The target was the receptor kinase-like protein Xa21 from Jatropha curcas.

Target sequence (possibly a single domain): MSNLRIAEYGLGSKVSTKGDIYSYGILLLEMITRKRPTDDMFKEGLNLRKFVESALPNEVSEVADPILLQEGGQSNDRIMIECLISILEIGISCSAELPTDRMDISDAAIEHCLIRDKLKDI

Starting minibinder sequence: MAFKEILEALKLLFSLLVKRDVKSPNYPSPHTKRLARRIKRTISRTFPGDTDFDEEEFEEFVEFLERLLRRLRRR

Predicted starting complex, target first:
């Protein structure tokens, strides 16, 4: 009468990879915006995810850390902007409110390969 | 396969953040140091179990972040 069935019933809810991917999505948003999810500006229904989502794709310069936008050269600026949009969109997809809407890890990896290639061009 | 690609992208992104942070008057910023810790913690919680997570690759990634911060901070 051991715990043979505990693995079936108890394992998934607390350590779900979909929950972990949410935190990864938020991390990506923080890396690009330089704003903590706990920033004082995030109140009364505004959160980091909504802050970013409302700016994508055409207003990324309004939310991105200015230090990421300092580099000169118009072609590098365009490539950098495209990279920032891509990273933020991954973050948004990973942090969807409903766990079933979140990007899974294999899809995230595919998107990271594309970003890696763009980042090498900067 | 998936884990390795994610780590490579993060290495490049973090290197870019650190490289540009060097130009600020408060280098290395508390923000960049905190991000390194958050990256390590979040990766360690997110990827084991459902990916081709490789502990050796993760340890090499952590050493990369640590070396980057230490070398630049001392300069």
């Amino acid at each position: 009468m051991s715990n043979l069935r505990i693995a079936e019933y108890g394992l998934g809810s607390k350590v779900s990879t979909k929950g972990d991917i949410y935190s990864y999505g938020i991390l990506l948003l923080e890396m690009i915006t330089r704003k903590r999810p706990t920033d004082d500006m995030f109140k009364e229904g505004l959160n980091l995810r909504k802050f970013v989502e409302s700016a994508l794709p055409n207003e990324v310069s309004e939310v991105a850390d200015p230090i990421l936008l300092q580099e000169g050269g118009q072609s590098n600026d365009r490539i950098m902007i495209e990279c920032l949009i891509s990273i933020l969109e991954i973050g948004i997809s990973c942090s969807a409110e409903l766990p079933t809407d979140r990007m899974d890890i294999s899809d995230a990896a595919i998107e990271h390969c594309l970003i890696r290639d763009k980042l090498k061009d900067i | 396969m998936a884990f390795k690609e994610i780590l490579e992208a993060l290495k490049l992104l973090f290197s870019l953040l650190v490289k540009r942070d060097v130009k600020s008057p408060n280098y290395p910023s508390p923000h960049t140091k905190r991000l390194a810790r958050r990256i390590k913690r979040t990766i360690s919680r997110t990827f084991p179990g459902d990916t081709d997570f490789d502990e050796e690759e993760f340890e090499e990634f952590v050493e990369f972040l640590e070396r980057l911060l230490r070398r630049l901070r001392r300069r």

None of these binders was made or assayed, and all structures and binding effects are computed predictions.

The first candidate was L10→A, in the binder's first helix, where the leucine rested against target Y24. Predicted affinity was far lower than for the starting sequence, which remained the working design. The variant could not be placed reliably on the target. Alanine was probably too short to cover the tyrosine ring as leucine had.

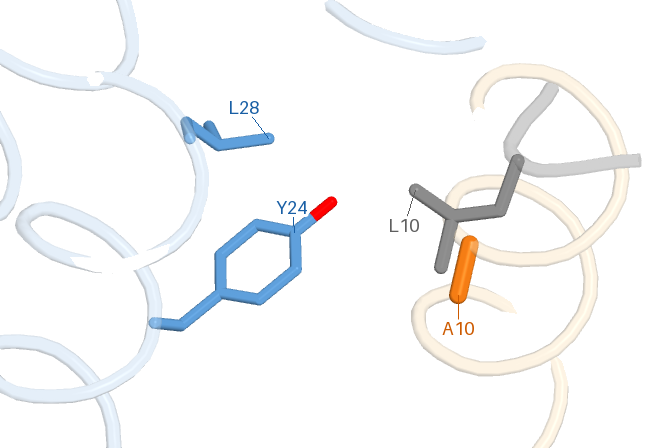
Binder swap L10→A beside target Y24 and L28, with the old side chain in gray, the new one in orange and target residues in blue. Each close-up shows one of several predicted models, with close polar atoms joined by dashes; only those that persist from model to model count as bonds in the text.

R45→K changed a second-helix arginine that only grazed target D20. The binder's modelled hold loosened greatly, and the swap was dropped. Lysine found no stable partner, and in the first helix, binder L12, L13 and L16 lost contact with target K120, I87 and M80, respectively, although binder I6 gained target Y24. The local contacts did not explain so large an effect from a swap that conserved charge.

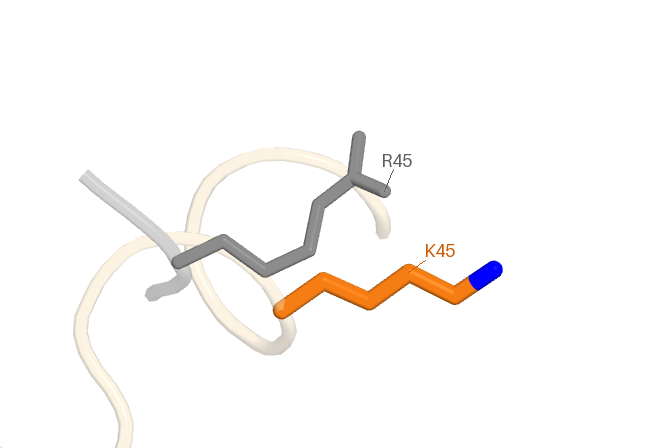
Binder swap R45→K, with no target residue near enough to be drawn.

I39→M replaced a second-helix isoleucine lying against target L27 and M31. Engagement was predicted to be preserved, and the working design kept isoleucine. Methionine touched the same residues, while binder E8 gained a salt bridge to target R116 and binder I43 left target Y24. This nonpolar patch seemed to accept a branched or a flexible side chain of similar size.

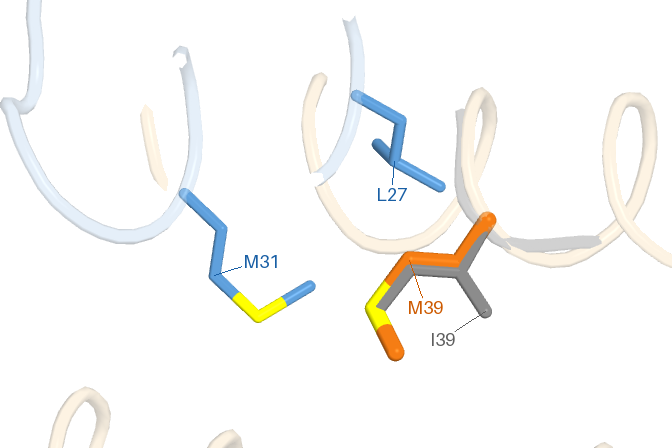
Binder swap I39→M with target L27 and M31.

L17→W enlarged a first-helix residue that touched target M31 and L68. Computed affinity was similar, and the swap was not retained. Tryptophan lay against target E30, M31 and R34, with a backbone hydrogen bond to that arginine, and the binder shifted. Binder I6 exchanged target H112 for Y24 and I105, and binder L12 came away from target R116 and L119. These gains and losses may have cancelled.

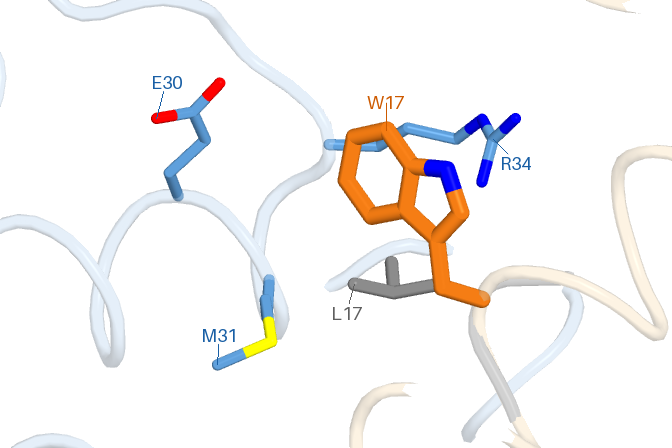
Binder swap L17→W with target E30, M31 and R34, the old binder superimposed on the new pose.

A2→I added bulk near the start of the first helix, where alanine brushed target A109. The predicted hold was essentially unchanged, so alanine stayed. Isoleucine sat more fully against target A109, but binder L10 moved from target Y24 to M31, and binder L12 and L16 lost target K120 and M80. Extra nonpolar surface at this end apparently brought no net benefit.

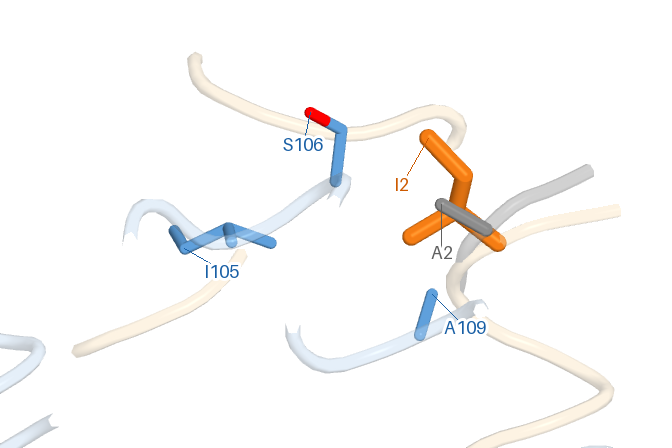
Binder swap A2→I with target I105, S106 and A109.

S29→W replaced a serine at the start of the second helix that hydrogen-bonded to target R34. Predicted engagement was severely impaired, and the candidate was discarded. Tryptophan made no lasting contact, and new packing of binder Y27 on target I67 and binder R38 on target L27 did not compensate. The cost may have come from the lost hydrogen bond, or from removing a small polar residue well suited to starting a helix.

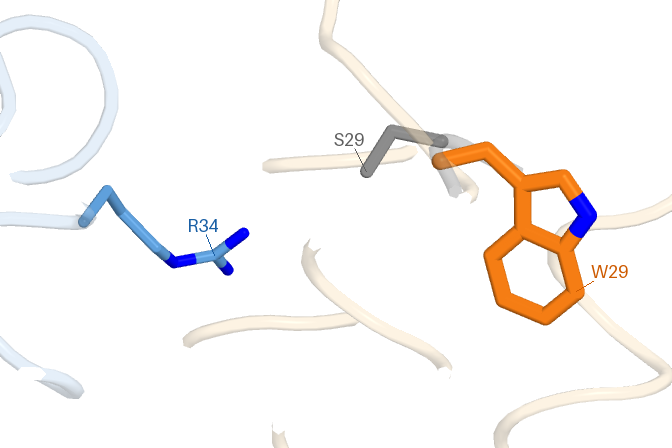
Binder swap S29→W with target R34.

R34→E reversed a charge in the binder's second helix, where the arginine formed a salt bridge with target E30 but also lay against the positively charged target R36. Predicted affinity was about the same, and arginine was kept. Glutamate paired with target R36, and binder H31 hydrogen-bonded to target E30, while binder I39 and I43 lost target M31 and Y24. Relief of the repulsion was plausibly offset by the lost packing and the loss of the original bridge.

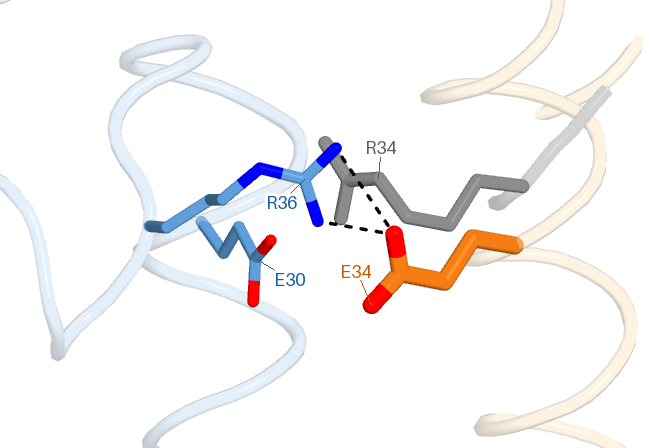
Binder swap R34→E with target E30 and R36.

P30→E altered a proline early in the second helix that had no consistent contact with the target. The modelled hold tightened, and this candidate became the working design. The glutamate had no steady partner either. Elsewhere, binder I6 gained target Y24, binder R20 hydrogen-bonded to the backbone of target I67, and binder Y27 met target R34, while binder T46 and T51 left target I21 and I105. The benefit was probably indirect: glutamate frees the backbone from proline's ring, and its negative charge suits the amino end of a helix.

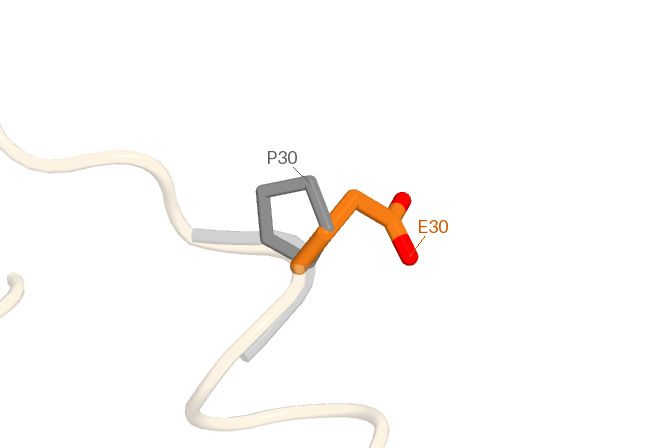
Binder swap P30→E, with no target residue within drawing range.

D50→E, made with P30→E in place, lengthened a loop residue that by then only skimmed target T17. Engagement was predicted to be strongly impaired, so aspartate remained. Glutamate held no stable contact. The salt bridge to target R116 passed from binder E5 to E8, binder L16 left target M80, and binder R20 lost its bond to the backbone of target I67. The loop may favor the shorter acid, though the link to these distant changes was unclear.

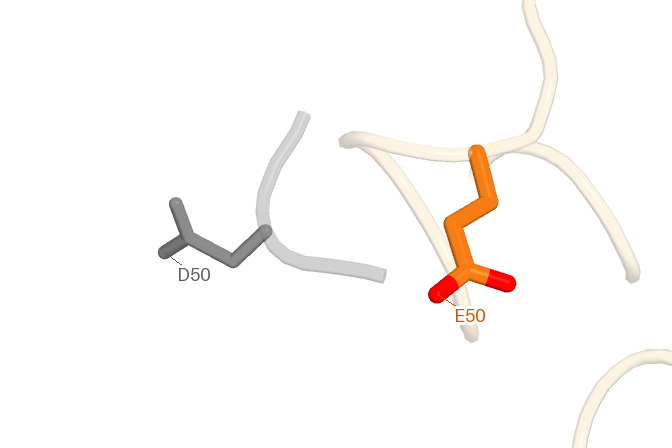
Binder swap D50→E, the old binder superimposed on the new pose, with no target residue close enough to show.

R45→K was then tried in the working design carrying P30→E, where the arginine had no persistent target contact. Computed affinity was similar, and the swap was not adopted. Lysine lightly touched target D20, and binder P28 lost target R34. The contrast with the earlier large loss suggested that the effect depended on the surrounding design more than on any contact made by the arginine.

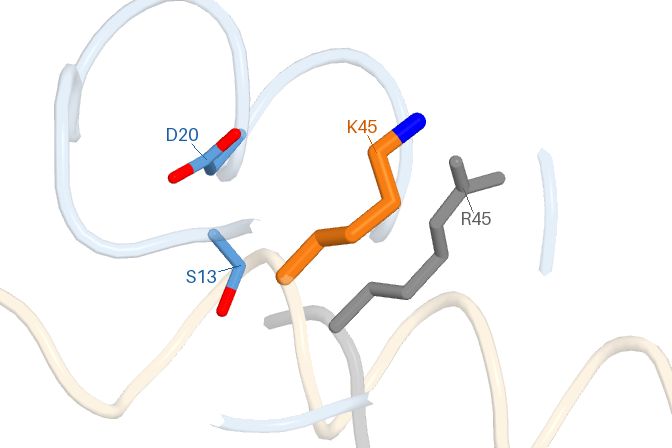
Binder swap R45→K with target S13 and D20.

I6→R put a charge in the first helix where isoleucine was seated against target Y24 and A109. The predicted hold loosened sharply, and the candidate was rejected. No dependable bound arrangement emerged. A long, charged side chain was probably hard to accommodate against an aromatic ring and a methyl group, where it would have to shed water.

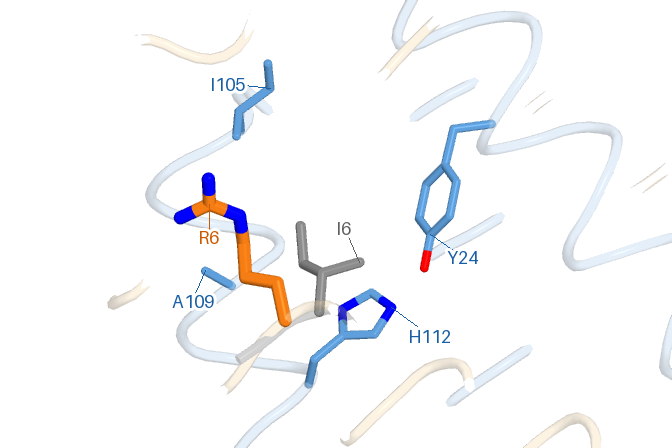
Binder swap I6→R with target Y24, I105, A109 and H112, the variant superimposed on the earlier design's pose.

I6→A shortened the same isoleucine, again at its contact with target Y24 and A109. Modelled engagement was greatly impaired, and the working design stood. Alanine only grazed target Y24 and H112, and binder R20, Y27 and P28 lost contacts with target I67, D65 and R34, respectively. Nonpolar character alone seemed insufficient without the volume to fill the site.

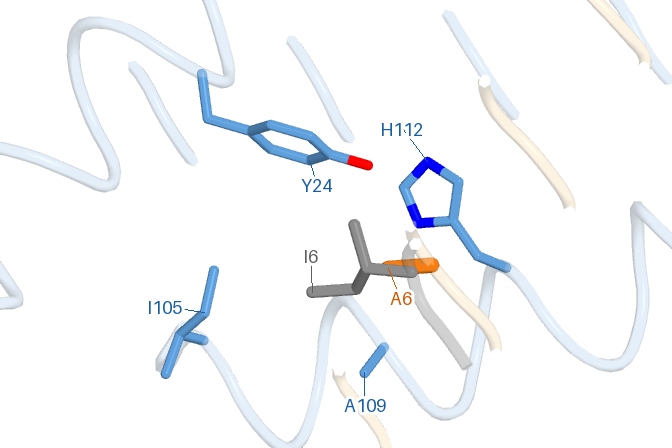
Binder swap I6→A with target Y24, I105, A109 and H112.

I6→T kept a branched side chain at the position facing target Y24 and A109, but made it smaller and more polar. Predicted affinity was far lower, and the swap was set aside. Threonine leaned on target H112 instead, and binder L10 also lost target Y24. Branching apparently could not substitute for isoleucine's nonpolar bulk beside the tyrosine.

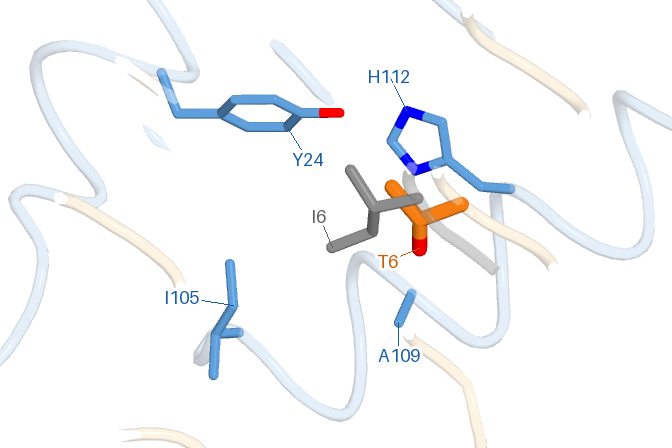
Binder swap I6→T with target Y24, I105, A109 and H112.

E8→D shortened a first-helix glutamate that had no regular target partner. The computed hold was about the same, and glutamate stayed. Aspartate just reached target R116, with no other contact changes. The position was probably peripheral enough for either acid to serve.

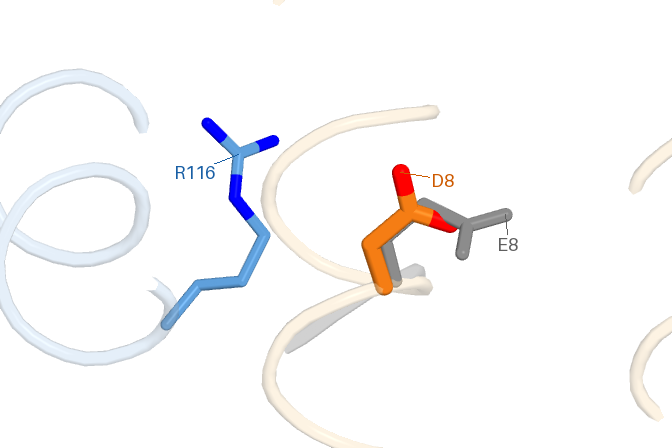
Binder swap E8→D with target R116.

I6→Y introduced an aromatic ring where the binder's isoleucine met target Y24 and A109. Engagement was predicted to be heavily impaired, and isoleucine was retained. The variant had no well-defined placement on the target. Tyrosine was probably too large and rigid, and together the swaps here pointed to a site requiring a medium-sized aliphatic residue.

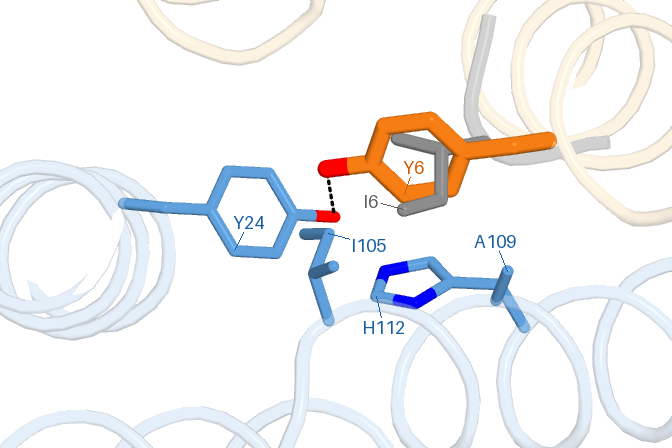
Binder swap I6→Y with target Y24, I105, A109 and H112, the variant superimposed on the earlier design's pose.

A9→F enlarged a first-helix alanine that touched target H112. Predicted affinity was higher, and the swap joined P30→E in the working design. Phenylalanine kept target H112 and reached target I87 and I115, while binder L13 gave up target I87 and binder P28 left target R34. The ring probably filled a largely hydrophobic recess that alanine had left open, just one helical turn from a position where a ring had been poorly tolerated.

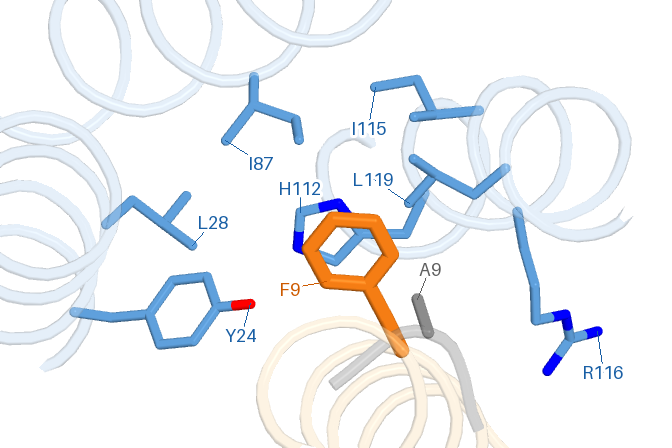
Binder swap A9→F among target residues including I87, H112 and I115.

K23→R changed a lysine at the end of the first helix that made glancing contact with target E71. The modelled hold was essentially unchanged, so lysine was kept. Arginine formed a salt bridge with target E71, and binder A2 gained target I105. The bridge may have added little because water competes well for charged groups at the edge of an interface.

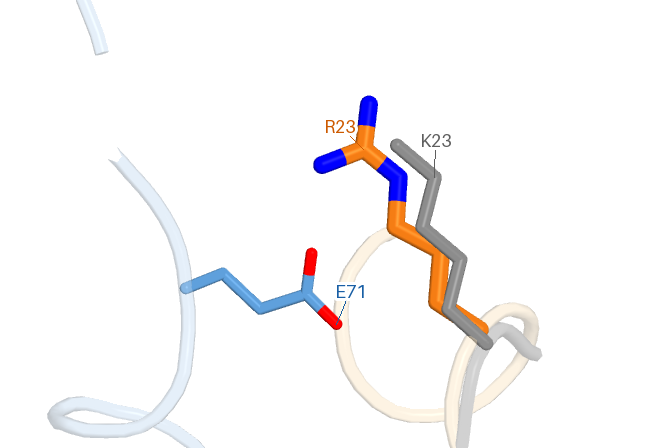
Binder swap K23→R with target E71.

L17→R placed a charge where the first-helix leucine lay against target M31 and L68. Predicted engagement was preserved, and the working design kept leucine. Arginine hydrogen-bonded to the backbone of target M31 and formed a salt bridge with target D65, while binder L13 regained target I87 and binder R20 settled against target L68. The nearby polar partners probably compensated for the lost leucine packing.

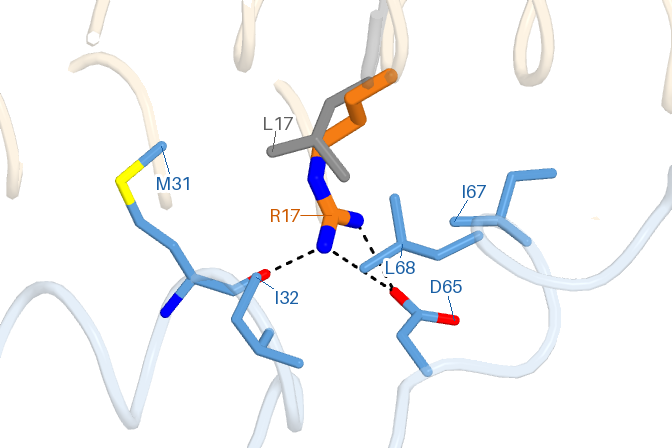
Binder swap L17→R with target M31, I32, D65, I67 and L68.

The best design overall was P30→E/A9→F. It was predicted to bind far better than the starting minibinder, and its interface was modelled with confidence.

Final minibinder sequence: MAFKEILEFLKLLFSLLVKRDVKSPNYPSEHTKRLARRIKRTISRTFPGDTDFDEEEFEEFVEFLERLLRRLRRR

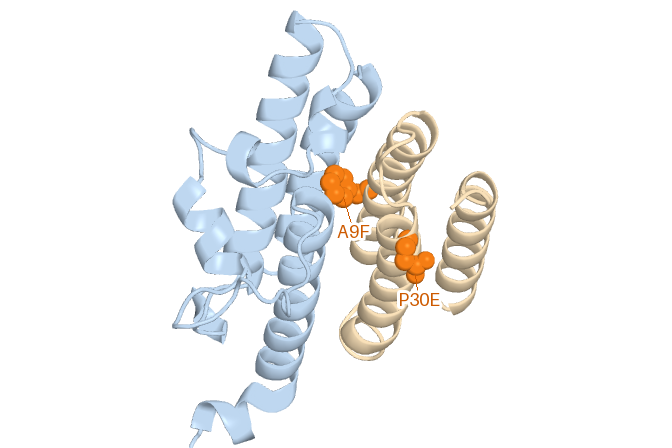
The whole final complex, with the target in pale blue, the binder in pale orange and the side chains changed by P30→E/A9→F as orange spheres.

Overall, the predictions favored a closely fitted nonpolar face spread over two binder helices. On the first, they favored a medium-sized aliphatic residue at position 6 against target Y24, I105 and A109, an aromatic ring at 9 against target I87, H112 and I115, and leucine over alanine at 10 against target Y24 and M31. Binder L12, L13, L16 and L17 extended this face, and binder L35, I39, I43 and F47 continued it on the second helix. Binder position 39 tolerated methionine, and position 17 tolerated tryptophan or arginine, without predicted gain.

Around that core, the favored design paired binder E5, R20 and R38 with target R116, E71 and E30, respectively, and carried glutamate in place of proline at binder position 30. New salt bridges from binder positions 17, 23 or 34 brought no predicted advantage. The predictions argued against small, polar, charged or aromatic replacements for binder I6, truncation of binder L10, tryptophan in place of binder S29 and lengthening of binder D50. They also advised caution with lysine at binder position 45, which was costly in one background and neutral in another.